# Side-chain requirements at the interface of a minibinder with SAR2

The target was the putative GTP-binding protein SAR2, a eukaryotic member of the small GTPase family. The binding site comprised its N-terminal helix, rich in aromatic residues and leucines, together with its C-terminal helix and the adjoining loops.

Target sequence: MWIWEWFWNLLADLGLAYKSGKMLFLGLDNAGKTTLLHLLKDGKVSQHIPTQQPTMEELVMGNIKFNTYDLGGHTPARKVWKTYCTEVDAVIYIVDCAAPERFGESKKELDSLLNDEMLLNTPFLILGNKIDIPGAVSEAQLREAMGLTHTTGKGNVSCEGIRPIEVFMSSIVNRQGYPEGFKWISQYMK

Starting minibinder, 65 residues: SRFSKEELALIDFAMDYFILFVEGHDPKEVLKDKELDYNELAKKYPGPEFQYKLKRIYDFHVALA

All structures and all gains or losses in binding were computed, and none was checked by experiment. Each mutant was made from, and compared with, the working design, meaning the best design at that point. Residues belong to the binder unless identified as the target's.

## Helices 1 and 3 across the site

Ile19Trp+Phe60Trp was predicted to bind worse than the starting design. Ile19 had rested against target Pro179, Glu180 and Lys183, and Phe60 against target Ile3, Trp6, Phe7 and Leu10. The mutant could not be placed reliably on the target, perhaps because one or both tryptophans were too bulky.

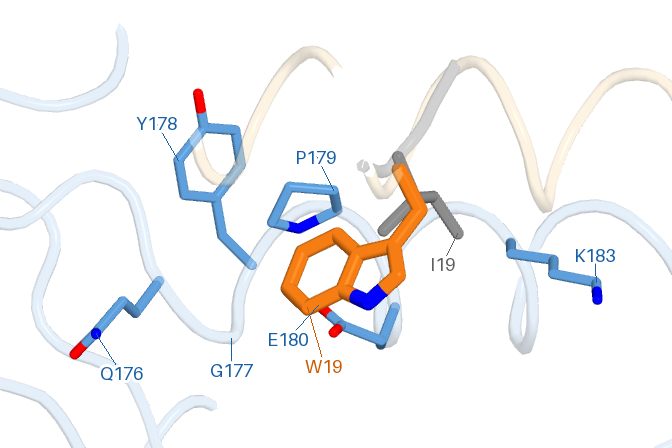
Ile19Trp is overlaid on the earlier pose, with the old side chain gray, the new one orange and target residues, including Pro179, Glu180 and Lys183, blue. Throughout, dashed lines are the polar contacts of just the one model drawn; the description keeps to bonds found in a majority of the models.

Leu8Arg+Arg56Thr greatly improved predicted binding and became the working design. Leu8 had made no stable contact, whereas Arg8 grazed target Ser186 and Gln187; Thr56 lay against target Leu14, as Arg56 had. Arginine may have suited the polar rim, and an uncharged threonine the leucine, but neither swap was tested alone.

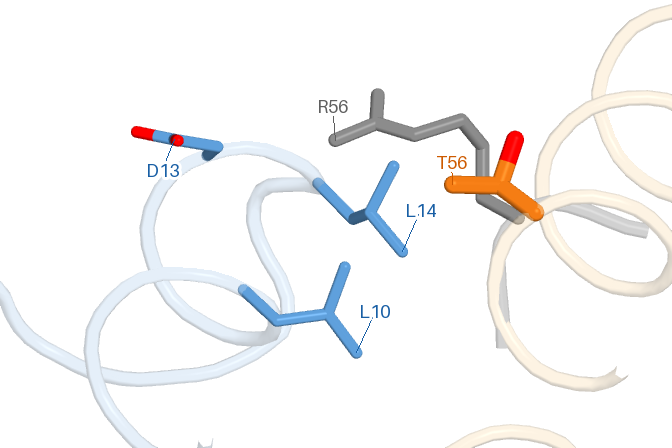
Arg56Thr is shown with target Leu10, Asp13 and Leu14.

With Asp12Tyr, predicted binding was sharply reduced. Asp12 had only brushed target Asn156 and Lys183, while tyrosine packed against both and hydrogen-bonded to target Gln187. However, Val22 and Glu23 lost target Pro179, and Phe60 lost target Phe7. The ring may have gained local contacts by shifting the rest of the binder, and it also removed a negative charge near the lysine.

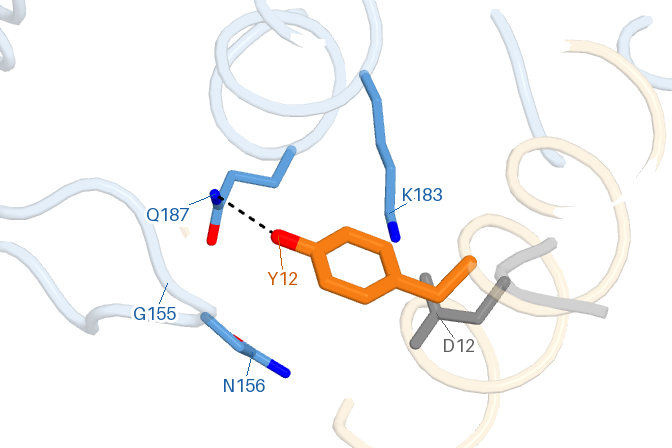
Asp12Tyr is shown with target Asn156, Lys183 and Gln187.

Ile57Tyr was predicted to bind far worse. Ile57 had contacted target Leu14, and the mutant gave no trustworthy complex. A long ring ending in a hydroxyl probably fitted poorly into this aliphatic contact.

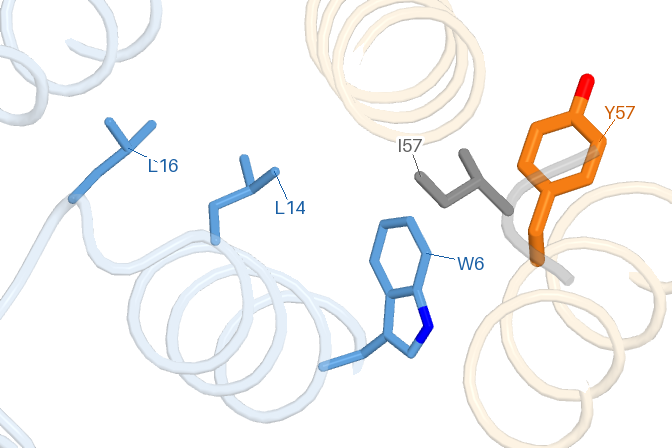
Ile57Tyr appears beside target Trp6, Leu14 and Leu16.

Arg2Gly+Val22Arg caused a large reduction in predicted binding. Arg2 had leaned on target Tyr18 and Val22 on target Pro179, but the mutant's position was uncertain. Either the loss of the loop side chain or a long, charged replacement for valine could have been responsible.

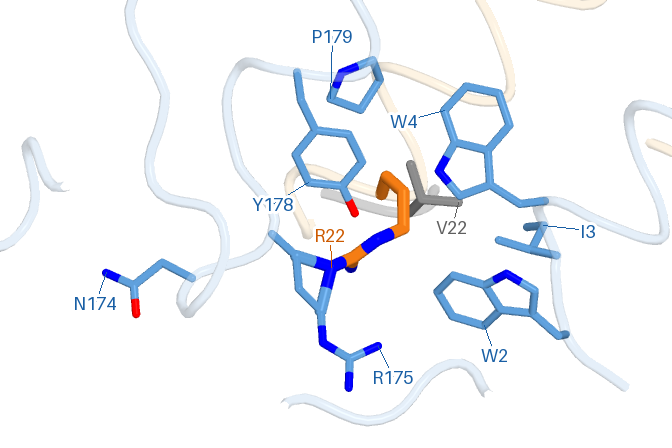
Val22Arg is shown with target Ile3, Trp4, Arg175 and Pro179.

## The middle of helix 1 and the periphery

Met15Trp was predicted to bind better and was carried forward. Methionine had reached target Phe7 and Lys183; tryptophan kept these and added target Trp4, Trp8, Leu11 and Phe182. Ala63 and Leu64 also met target Trp6. The broad indole ring seemed to fill a hydrophobic hollow between the target's terminal helices.

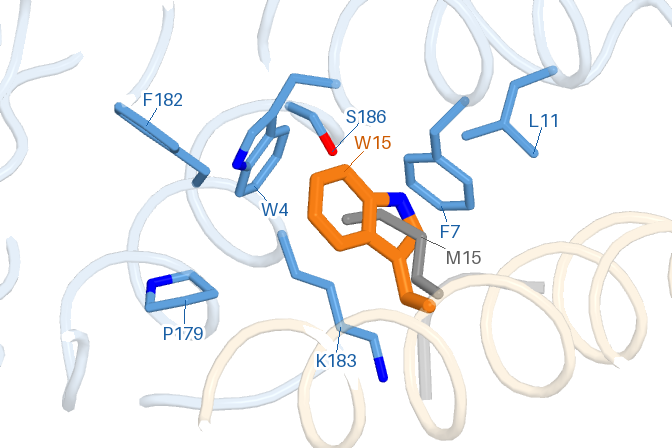
Met15Trp appears among target Trp4, Phe7, Leu11, Phe182 and Lys183.

Lys34Ala improved predicted binding and joined the working design. Neither side chain at this helix 2 position made lasting contact with the target, and elsewhere Phe21 lost target Ile3 and Leu64 lost target Trp6. The contacts did not explain the gain.

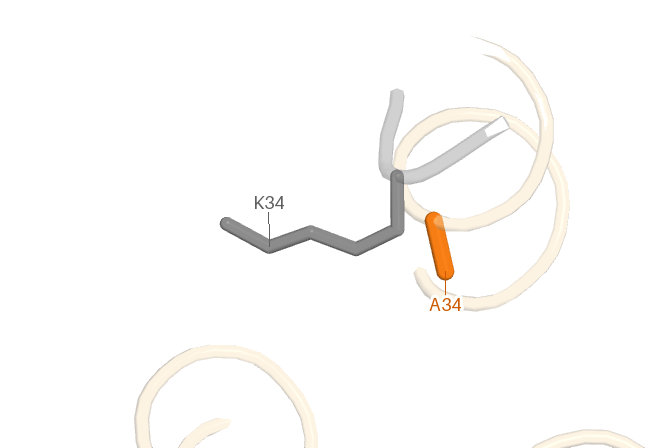
Lys34Ala is shown with no target residue near enough to draw.

Gly47Asp+Thr56Lys left predicted binding essentially unchanged and was not kept. Loop position 47 remained without stable contact, Lys56 met target Leu14 as threonine had, and Val22 gained target Pro179. Position 56 thus appeared to tolerate a positive charge, which cautioned against attributing the earlier gain to charge removal there.

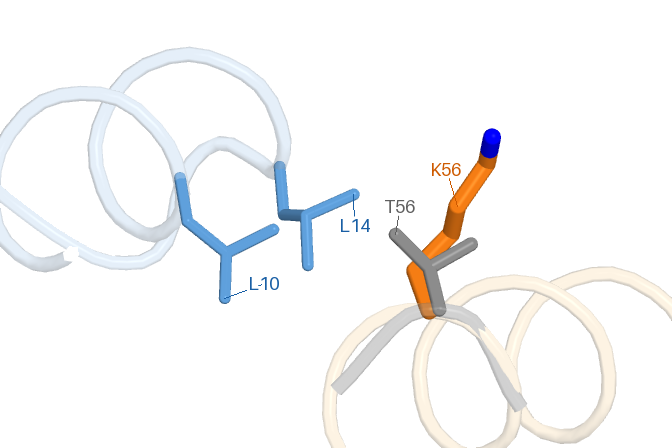
Thr56Lys is shown with target Leu10 and Leu14.

Trp15Ser was predicted to bind far worse. Serine retained target Phe7 and Lys183 but gave up target Trp4, Trp8, Leu11 and Phe182. Ala14 also lost target Phe7, although Leu64 regained target Trp6. A small polar side chain presumably left the hollow unfilled.

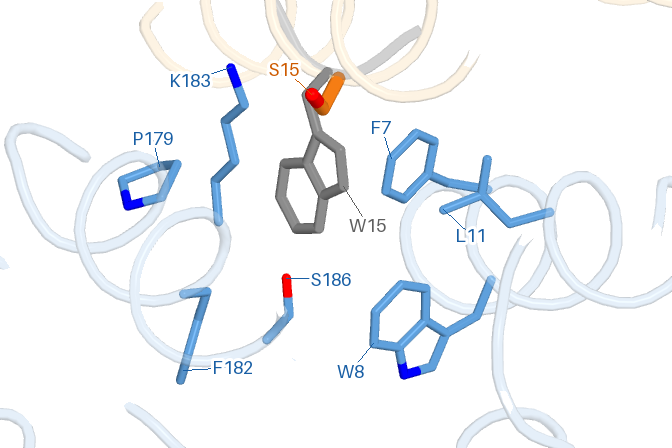
Trp15Ser appears among target Phe7, Trp8, Leu11, Phe182 and Lys183.

For Ile11Phe, predicted binding was about the same, and isoleucine stayed. The side chain exchanged target Leu16 for target Lys183 and Gln187, while Arg8 formed hydrogen bonds to target Asn156 and Gln187. The new contacts may simply have offset the lost one.

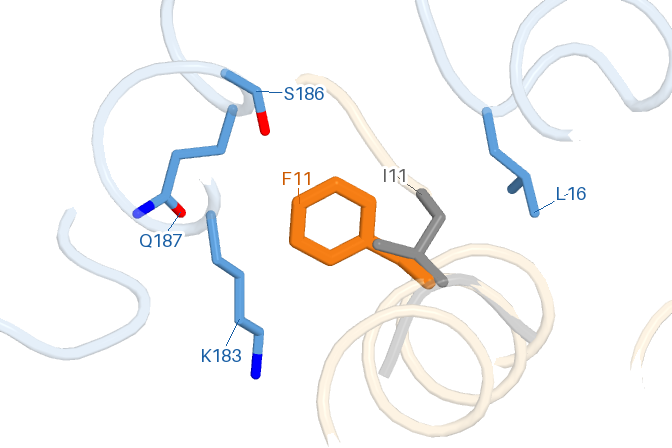
Ile11Phe is shown with target Leu16, Lys183, Ser186 and Gln187.

Ala14Val+Phe18Ile reduced predicted binding. Val14 kept target Phe7 and added target Leu11, which Trp15 ceased to touch. Ile18 met target Ile3, Trp4 and Phe7, as phenylalanine had, and Arg2, Phe3 and Val22 gained contacts at the edges. Valine may have crowded Trp15, or isoleucine may have matched the target's aromatic rings less well; the pair did not distinguish these explanations.

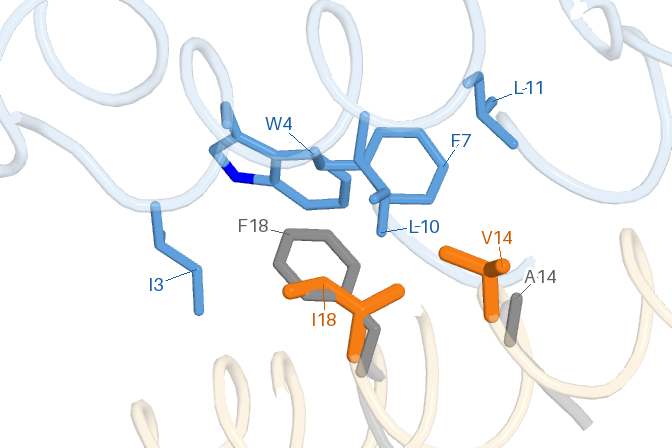
Ala14Val+Phe18Ile is shown with target Ile3, Trp4, Phe7 and Leu11.

Lys53Arg made no appreciable difference to predicted binding and was set aside. Arginine preserved the hydrogen bond to the backbone of target Leu14 but not lysine's packing against that residue, and Val22 gained target Pro179. Either basic side chain apparently served as the donor.

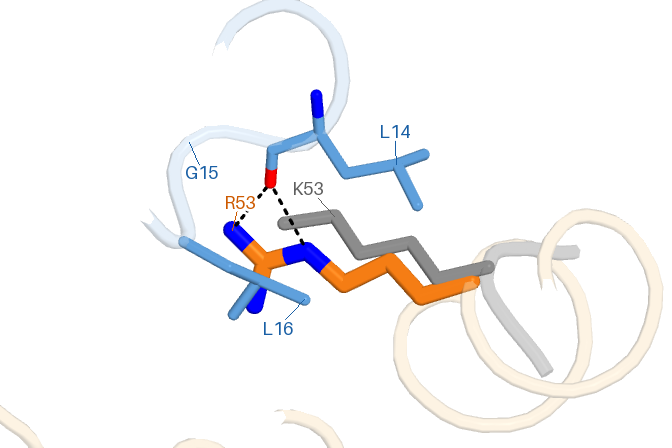
Lys53Arg appears beside target Leu14, Gly15 and Leu16.

Trp15Met+Lys28Glu was predicted to bind worse. Methionine again reached only target Phe7 and Lys183, while position 28 in helix 2 had no persistent partner before or after. Because Met15Trp alone had helped, its reversal was the likely cause, though an effect of Glu28 could not be excluded.

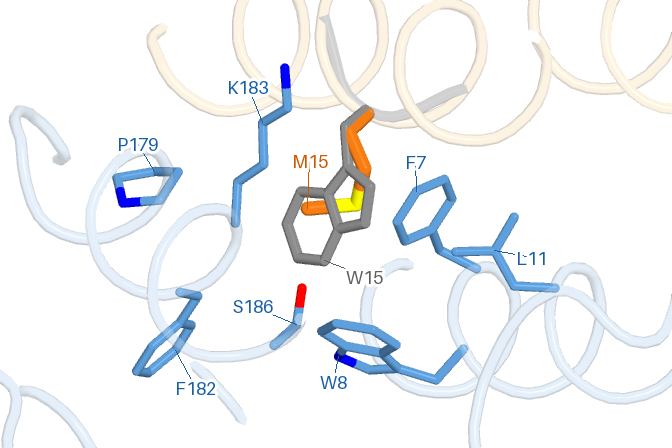
Trp15Met appears among target Phe7, Trp8, Leu11, Phe182 and Lys183.

## Aliphatic contacts around target Pro179, Leu14 and Leu16

After Ile19Ala, predicted binding was little changed, so the working design stood. Alanine kept target Pro179 but no longer reached target Glu180 or Lys183, while Val22 picked up target Ile3 and Pro179. Isoleucine's extra reach seemed either dispensable or compensated by that neighbor.

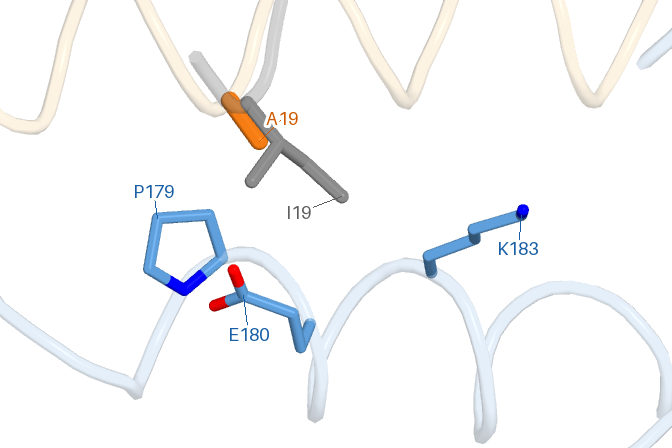
Ile19Ala is shown with target Pro179, Glu180 and Lys183.

Ile57Val was predicted to bind about equally well and was not adopted. Packing against target Leu14 gave way to glancing contact with target Leu10 and Leu14. Taken with Ile57Tyr, this suggested that the position tolerated slight shortening much better than a large polar ring.

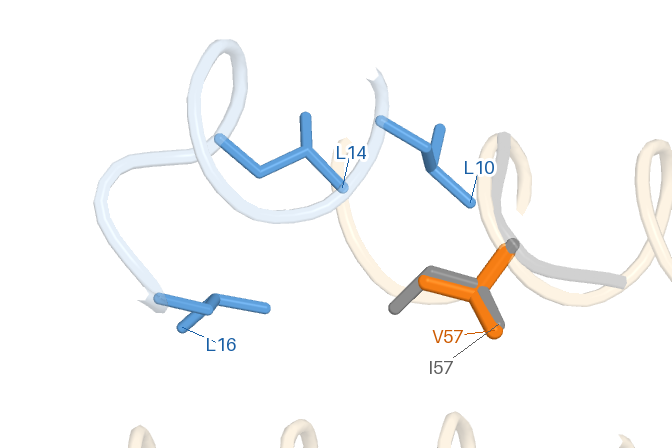
Ile57Val appears beside target Leu10, Leu14 and Leu16.

Ile11Val left predicted binding much as it was and was not retained. Valine still met target Leu16, and Leu64 regained target Trp6. The shorter branched side chain seemed sufficient for this contact.

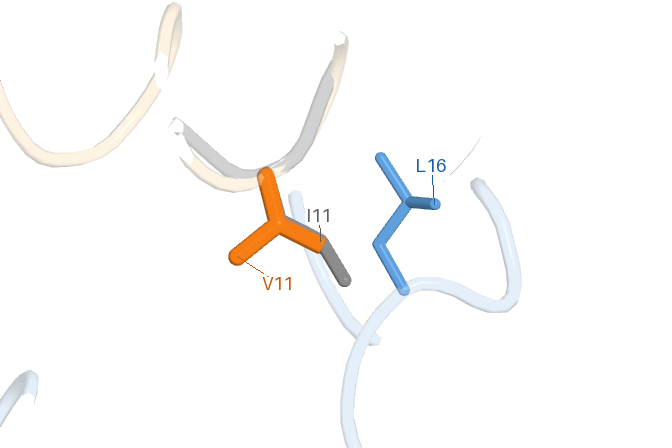
Ile11Val is shown with target Leu16.

Leu10Asn strongly reduced predicted binding. Leu10 had packed against target Leu16, and no dependable arrangement emerged for the mutant. A polar amide would be a poor partner for leucine, although it might also have disturbed the binder's own helical packing.

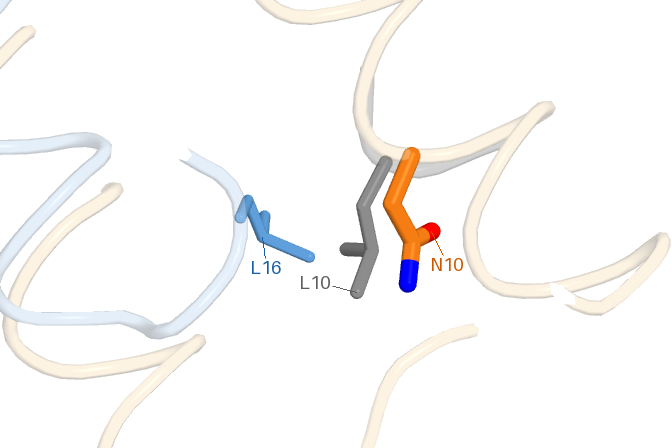
Leu10Asn is shown with target Leu16.

With Ile11Arg, predicted binding was effectively unchanged, and the swap was not kept. Arginine left target Leu16, lay against target Gln187, and hydrogen-bonded to target Ser186 and the backbone of target Lys183; Phe3 also reached target Gln187. Position 11 apparently could face either the leucine or the C-terminal helix with similar results.

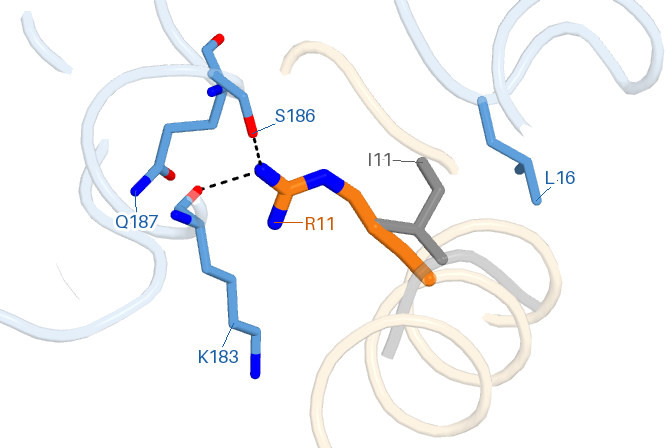
Ile11Arg is shown with target Leu16, Lys183, Ser186 and Gln187.

## The interface as a whole

The best design carried Leu8Arg+Met15Trp+Lys34Ala+Arg56Thr. It was predicted to bind far better than the starting design, and its interface was modelled with confidence.

Final sequence: SRFSKEERALIDFAWDYFILFVEGHDPKEVLKDAELDYNELAKKYPGPEFQYKLKTIYDFHVALA

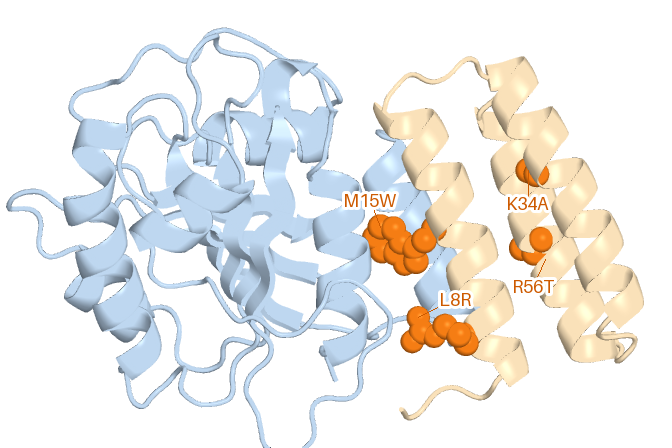
The final complex is shown with the target pale blue, the binder pale orange and the side chains that differ from the start as orange spheres.

The predictions favored a hydrophobic center built on tryptophan at position 15, bridging the target's terminal helices; methionine served less well there, and serine far less. Around it they favored keeping Ala14 and Phe18 together against target Phe7, leucine at position 10 against target Leu16, and isoleucine or valine at position 57 beside target Leu14. Phe60 covered target Trp6, Phe7 and Leu10, but was never changed alone.

At the rim, the favored model paired Asp12 and Asp16 with target Lys183 in salt bridges, and either lysine or arginine at position 53 could bond to the backbone of target Leu14. Arg8 and Thr56 were favored as a pair, and Ala34 for no evident interfacial reason. Position 11 accepted aliphatic, aromatic and basic side chains, and position 19 accepted alanine.

The predictions argued against tyrosine at position 12 or 57, asparagine at position 10, and the combinations Ile19Trp+Phe60Trp, Arg2Gly+Val22Arg and Ala14Val+Phe18Ile. Among the positions tried, they rewarded added aromatic bulk only at position 15, where the target appeared to offer a hollow to receive it.